Target, a bacterial lipoprotein: MVQRKPTAMLMAVVFAIAMTGCPGTFPPPPYDATGTYTGTWKGKSNEDNPQRVKECPLQIVLTHNPAADFPEDHLVQGIVTIDYSCIEFPEWAETPPSSVVEVGGVLQDNGTLSLISGGCTTALCVVLTLTGAGVDEDGDGLLDSYSGAWAYTILLAGVEPFGFTGKFQVSVAE

Starting minibinder: QLTYTFEDGNLVRAEQNGLIFILDYTPEIDDDDDDDDKIIQRVLITVEYNGMSAEIVQDVELN

All structures and outcomes here are computed rather than measured, with each effect taken from a comparison of predicted interfaces.

## Variant 1: N10V/L23N

Binder residues N10 and L23 lie on strands 2 and 3. Neither has assignable contacts, because the starting design, which is the current lead, cannot be placed reliably on the target. Our calculations indicate that N10V/L23N disfavors complex formation. The variant is just as hard to place, so contacts cannot explain the decline, and it is dropped.

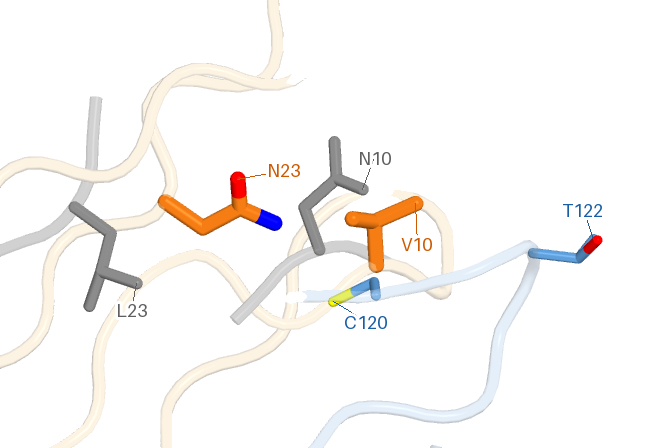
L23N and N10V near target C120 and T122, with the old binder laid onto the new pose, old side chains in gray, new ones in orange and target residues in blue. Throughout, dashed lines are the polar contacts of just the one model drawn; the description keeps to bonds found in a majority of the models.

## Variant 2: T3L/I56L

These substitutions put leucine at binder T3 on strand 1 and I56 on strand 5, both without defined partners. Introduced into the current lead, T3L/I56L produces a loss in predicted binding. No clear binding mode emerges to suggest why, and neither is kept.

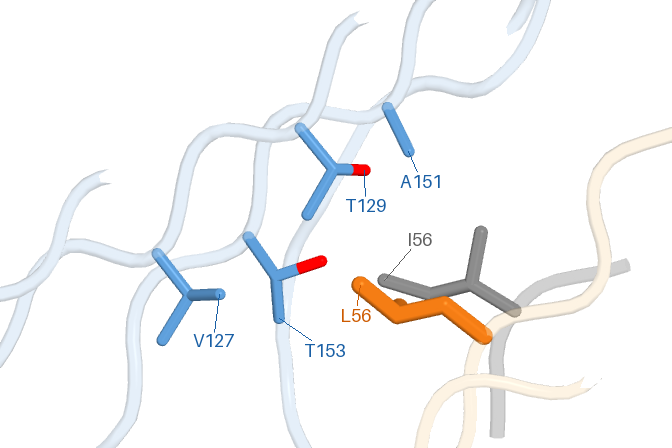
I56L with target V127, T129, A151 and T153.

## Variant 3: M52K

Binder M52, on strand 5 and with unknown contacts, goes from a flexible nonpolar side chain to a charged one. Against the current lead, M52K loses on predicted affinity. The complex remains too uncertain to show a cause, and methionine stays.

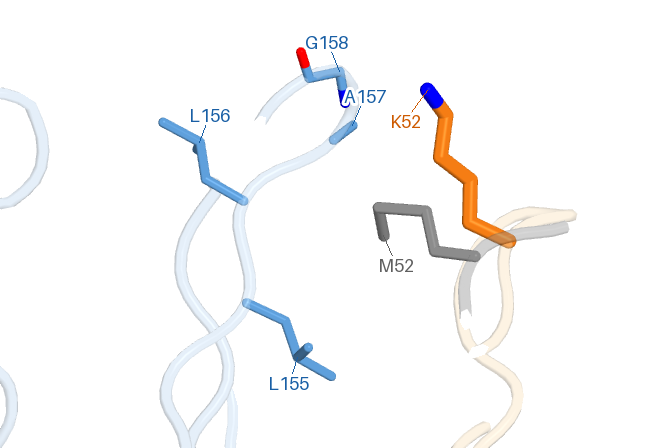
M52K beside target L155, L156 and A157.

## Variant 4: I45H/L62Y

Rings with polar groups replace binder I45 on strand 4 and L62 in the tail, neither of which has established contacts. According to the prediction, this variant binds worse than the current lead. It offers no dependable geometry to interpret, and the starting design carries on.

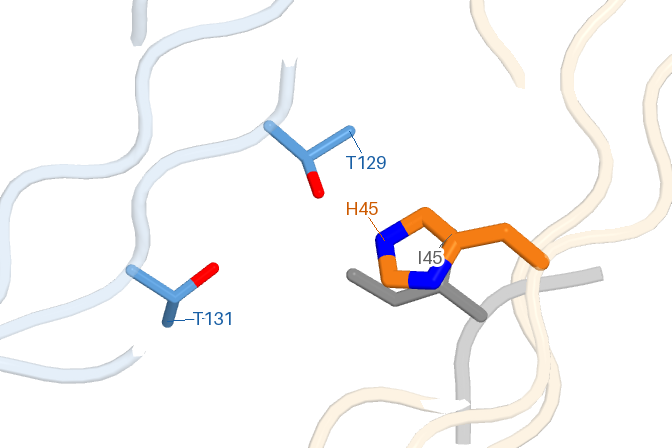
I45H with target T129 and T131.

## Variant 5: L23F/E28D

Binder L23 on strand 3 becomes aromatic and loop residue E28 is shortened; neither has a defined partner beforehand. L23F/E28D is predicted to make the design a far better binder than the current lead.

The complex now has a well-defined arrangement, with binder F23 against target I116 and D28 making no consistent contact. The broad ring probably helps seat the binder on this hydrophobic part of the target's sheet, though the substitutions are not tested separately. Both are carried forward.

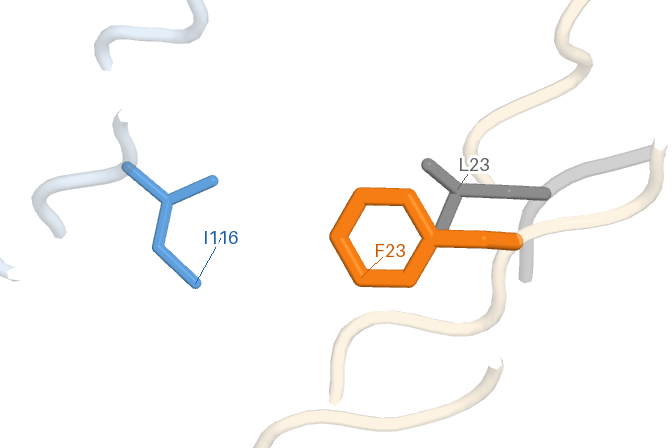
L23F next to target I116.

## Variant 6: Q58N

Binder Q58, on strand 5, hydrogen bonds to the side chains of target T129 and T131 and the backbone of T129 and A149, and also rests against A149. The affinity prediction for Q58N is a steep decline from the current lead.

The binder no longer has a reliable placement. Asparagine keeps the amide but is one methylene shorter, so it probably cannot reach the same partners. Q58 stays.

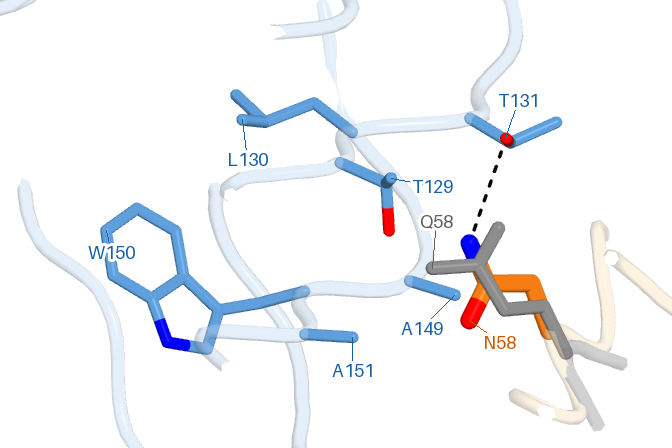
Q58N among target T129, T131 and A149.

## Variant 7: D8G/I56F

Binder loop residue D8 only grazes target F15, while I56 on strand 5 sits against target A151. Our calculations indicate that D8G/I56F strongly disfavors complex formation.

The binding mode becomes uncertain. Phenylalanine may be too bulky over A151, or glycine may loosen the loop between the binder's first two strands. Both are discarded.

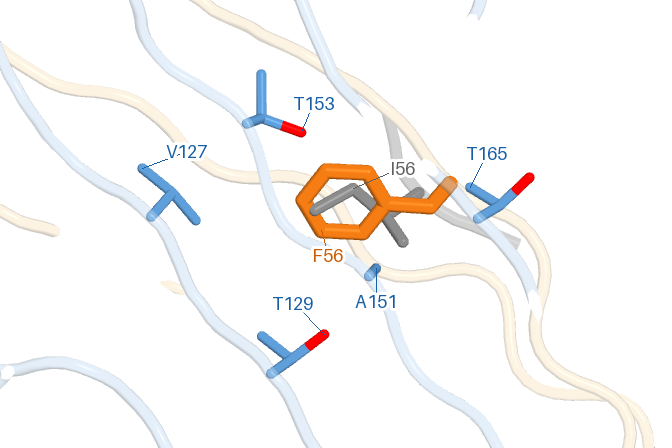
I56F with target V127, T129, A151 and T153.

## Variant 8: F6Y

Binder F6, on strand 1, contacts target V106. Introduced into the current lead, F6Y produces a large loss in predicted binding.

The variant has no clear position on the target. Its only addition is a hydroxyl, which may crowd this nonpolar contact or be buried without a hydrogen-bond partner. The lead is unchanged.

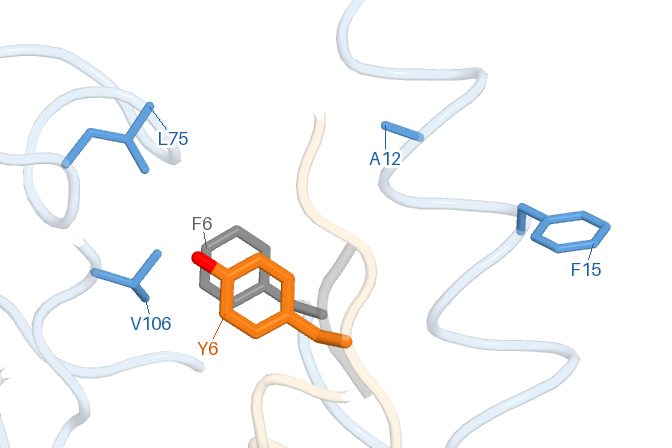
F6Y near target F15, L75 and V106.

## Variant 9: L2F

Binder L2, just ahead of strand 1, touches target G104 and I116. Against the current lead, L2F wins on predicted affinity.

F2 keeps target I116 and trades G104 for S117 and G118, where a flat ring plausibly suits the backbone that glycine leaves exposed. Elsewhere, binder Y49 gains contact with target T121 and T122, binder N50 hydrogen bonds to the T122 backbone, and binder L19 leaves target G118. Some of the benefit may therefore be indirect. This variant becomes the lead.

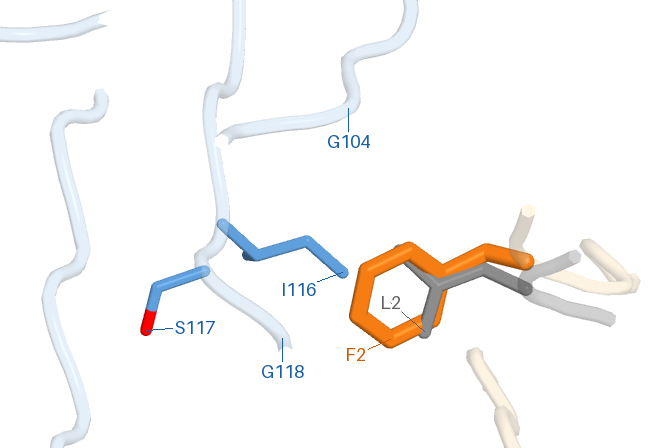
L2F with target G104, I116, S117 and G118.

## Variant 10: L19I/F21Y

On binder strand 3, L19 meets target C120 and C125, and F21 covers target I116, V127 and T129. According to the prediction, L19I/F21Y binds far worse than the current lead.

I19 touches target G118 and C120. Y21 keeps I116 and hydrogen bonds to the target S117 backbone, but gives up V127 and T129. The binder shifts: its F2 gains target G104, its Y4 loses packing against target G105, and its Y49 loses packing against target T121 and T122. The new hydrogen bond apparently cannot repay the lost packing, although either substitution could be responsible. Neither is kept.

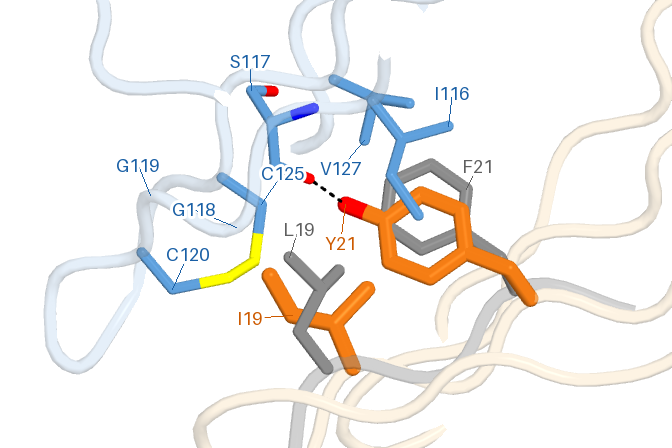
F21Y and L19I with target I116, S117, G118, C120, C125 and V127.

## Variant 11: Q58F

A nonpolar ring replaces the binder amide that hydrogen bonds to target T129, T131 and A149. Q58F is predicted to leave the design a much poorer binder than the current lead.

No trustworthy arrangement remains. Phenylalanine cannot make those hydrogen bonds, and together with Q58N this suggests that the site needs both glutamine's polarity and its length. Q58 is retained.

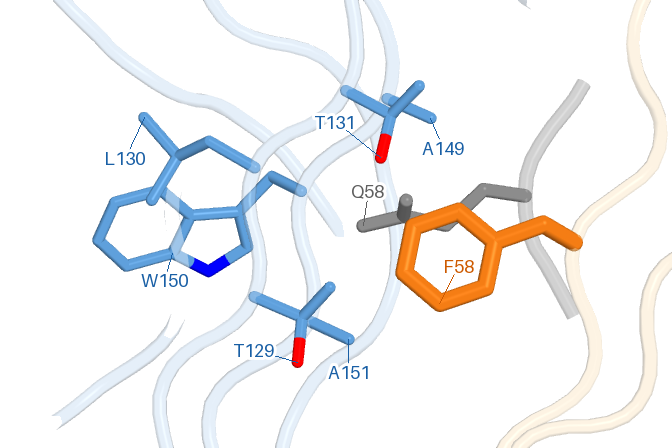
Q58F among target T129, T131 and A149.

## Variant 12: V47L/D59G

Binder V47 on strand 4 rests on target V127, and D59 on strand 5 just brushes target A149. The affinity prediction for V47L/D59G is a sharp decline from the current lead.

L47 reaches target T153 as well as V127, while G59 remains marginal. The binder moves, its L19 gaining target G118 and its Y49 losing target T122. The larger leucine may push the sheets out of alignment, or glycine may weaken strand 5. The pair is dropped.

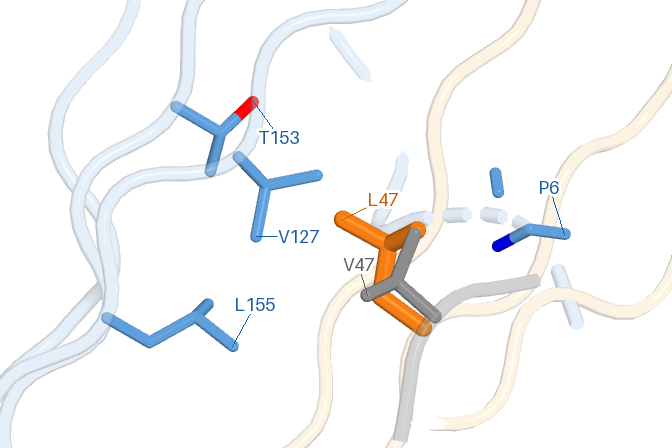
V47L with target V127, T153 and L155.

## Variant 13: F6I/A54R

Binder F6 contacts target V106, while the small A54 on strand 5 scarcely reaches target T153, L155 and P161. Our calculations indicate that F6I/A54R favors complex formation relative to the current lead.

I6 keeps the V106 contact, and R54 now lies against T153, L155 and P161. Binder L11 gains a backbone hydrogen bond to target Q108, while binder F2 and Y49 lose target G118 and T122, respectively. Arginine seems to contribute reach, since no salt bridge appears, and isoleucine keeps position 6 nonpolar, unlike tyrosine. Their effects cannot be separated, and both enter the lead.

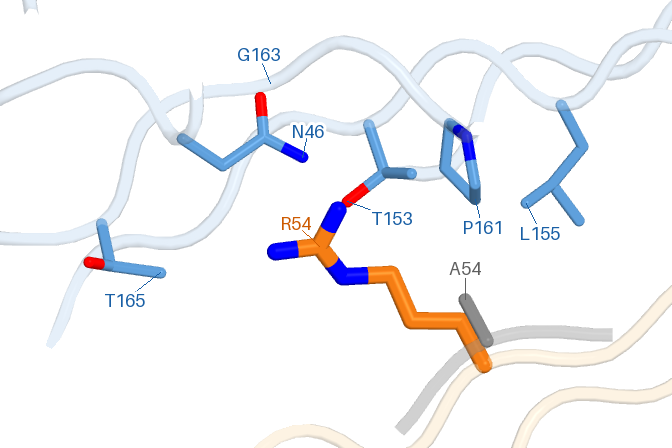
A54R with target T153, L155 and P161.

## Variant 14: Y4F/F21K

Binder Y4 on strand 1 contacts target L75, G105 and V106 and hydrogen bonds to the G105 backbone. Binder F21 covers target I116, V127 and T129. Introduced into the current lead, Y4F/F21K produces a large loss in modelled binding.

The complex is no longer well defined. Removing the tyrosine hydroxyl may cost a hydrogen bond, and lysine would bring charge onto a largely hydrophobic patch. Either could account for the loss, and the lead stands.

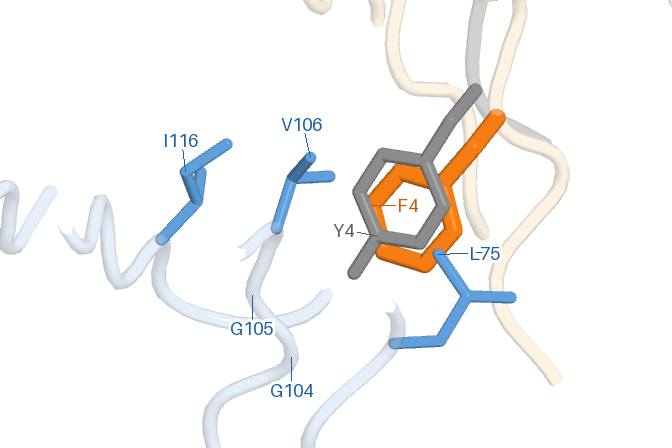
Y4F beside target L75, G105 and V106.

## Variant 15: Y49D/D59E

Binder Y49 on strand 4 lies against target C120, T121 and C125 and hydrogen bonds to the T121 backbone. Binder D59 makes only glancing contact with target A149. Against the current lead, Y49D/D59E loses heavily on predicted affinity.

The variant cannot be positioned with confidence. Exchanging a well-packed ring for a short carboxylate seems the likelier cause, though D59E may contribute. Both are set aside.

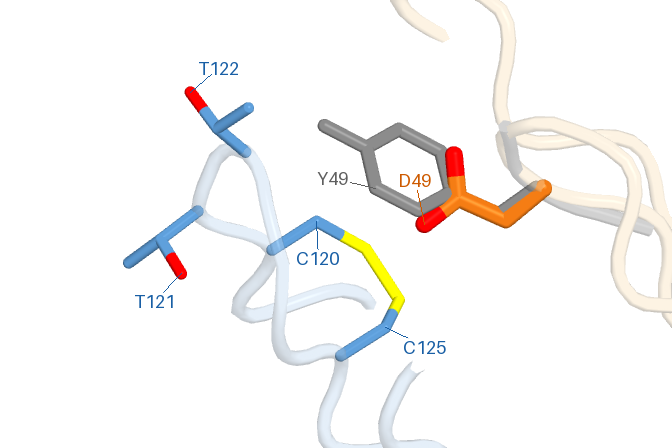
Y49D near target C120, T121, T122 and C125, with the variant laid onto the earlier design's pose.

## Variant 16: L19Y/R54L

Binder L19 touches target C120 and C125, and binder R54 spans target T153, L155 and P161. According to the prediction, L19Y/R54L binds far worse than the current lead.

There are no reliable new contacts to examine. Tyrosine may be too large beside the cysteines, or leucine too short to replace arginine. Neither is adopted.

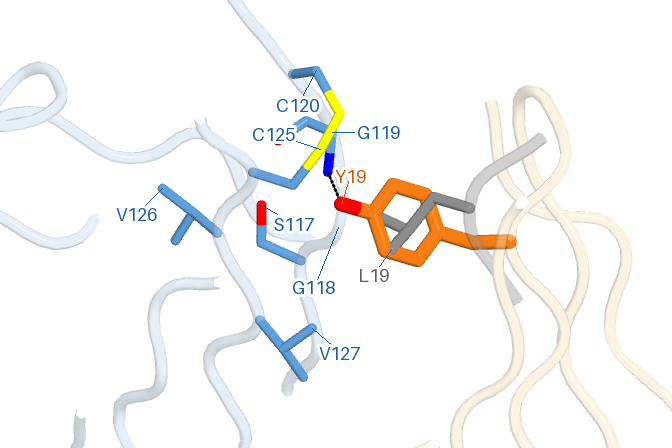
L19Y with target G118, C120 and C125.

## The resulting design

The best design overall is variant 13, which carries L2F/F6I/L23F/E28D/A54R. It has a confidently modelled interface and is predicted to bind far better than the starting design.

Its sequence: QFTYTIEDGNLVRAEQNGLIFIFDYTPDIDDDDDDDDKIIQRVLITVEYNGMSREIVQDVELN

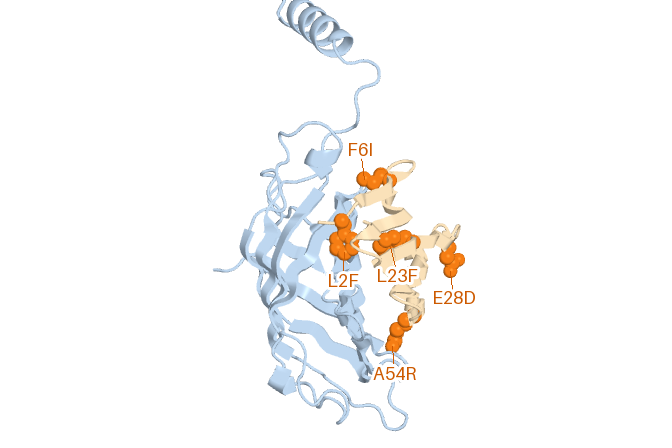
The whole final complex, with the target in pale blue, the binder in pale orange and side chains that differ from the start as orange spheres.

## What this target wants from a binder

The predictions favor a binder sheet that lays a mostly hydrophobic face across the target's strands. Phenylalanines at binder positions 2, 21 and 23 gather around target I116, while nonpolar I6 and L11 cover target V106. The binder's aliphatic L19, I45, V47 and I56 meet target C120 and C125, T129, V127 and A151, respectively. Long side chains at binder positions 52 and 54 reach the region around target L155.

The favored polar contacts appear to depend on precise geometry. The clearest is glutamine at binder position 58, which bonds to target T129 and T131. Binder Y4 and Y49 combine packing with hydrogen bonds to the target backbone at G105 and T121, and binder N50 adds one at T122.

The predictions argue most directly against shortening binder Q58, making it aromatic, or placing tyrosine at position 6. Paired substitutions give less certain warnings against charge at binder positions 21 and 49, a hydroxyl at 21, loss of the hydroxyl at 4, and extra bulk at 19, 47 and 56.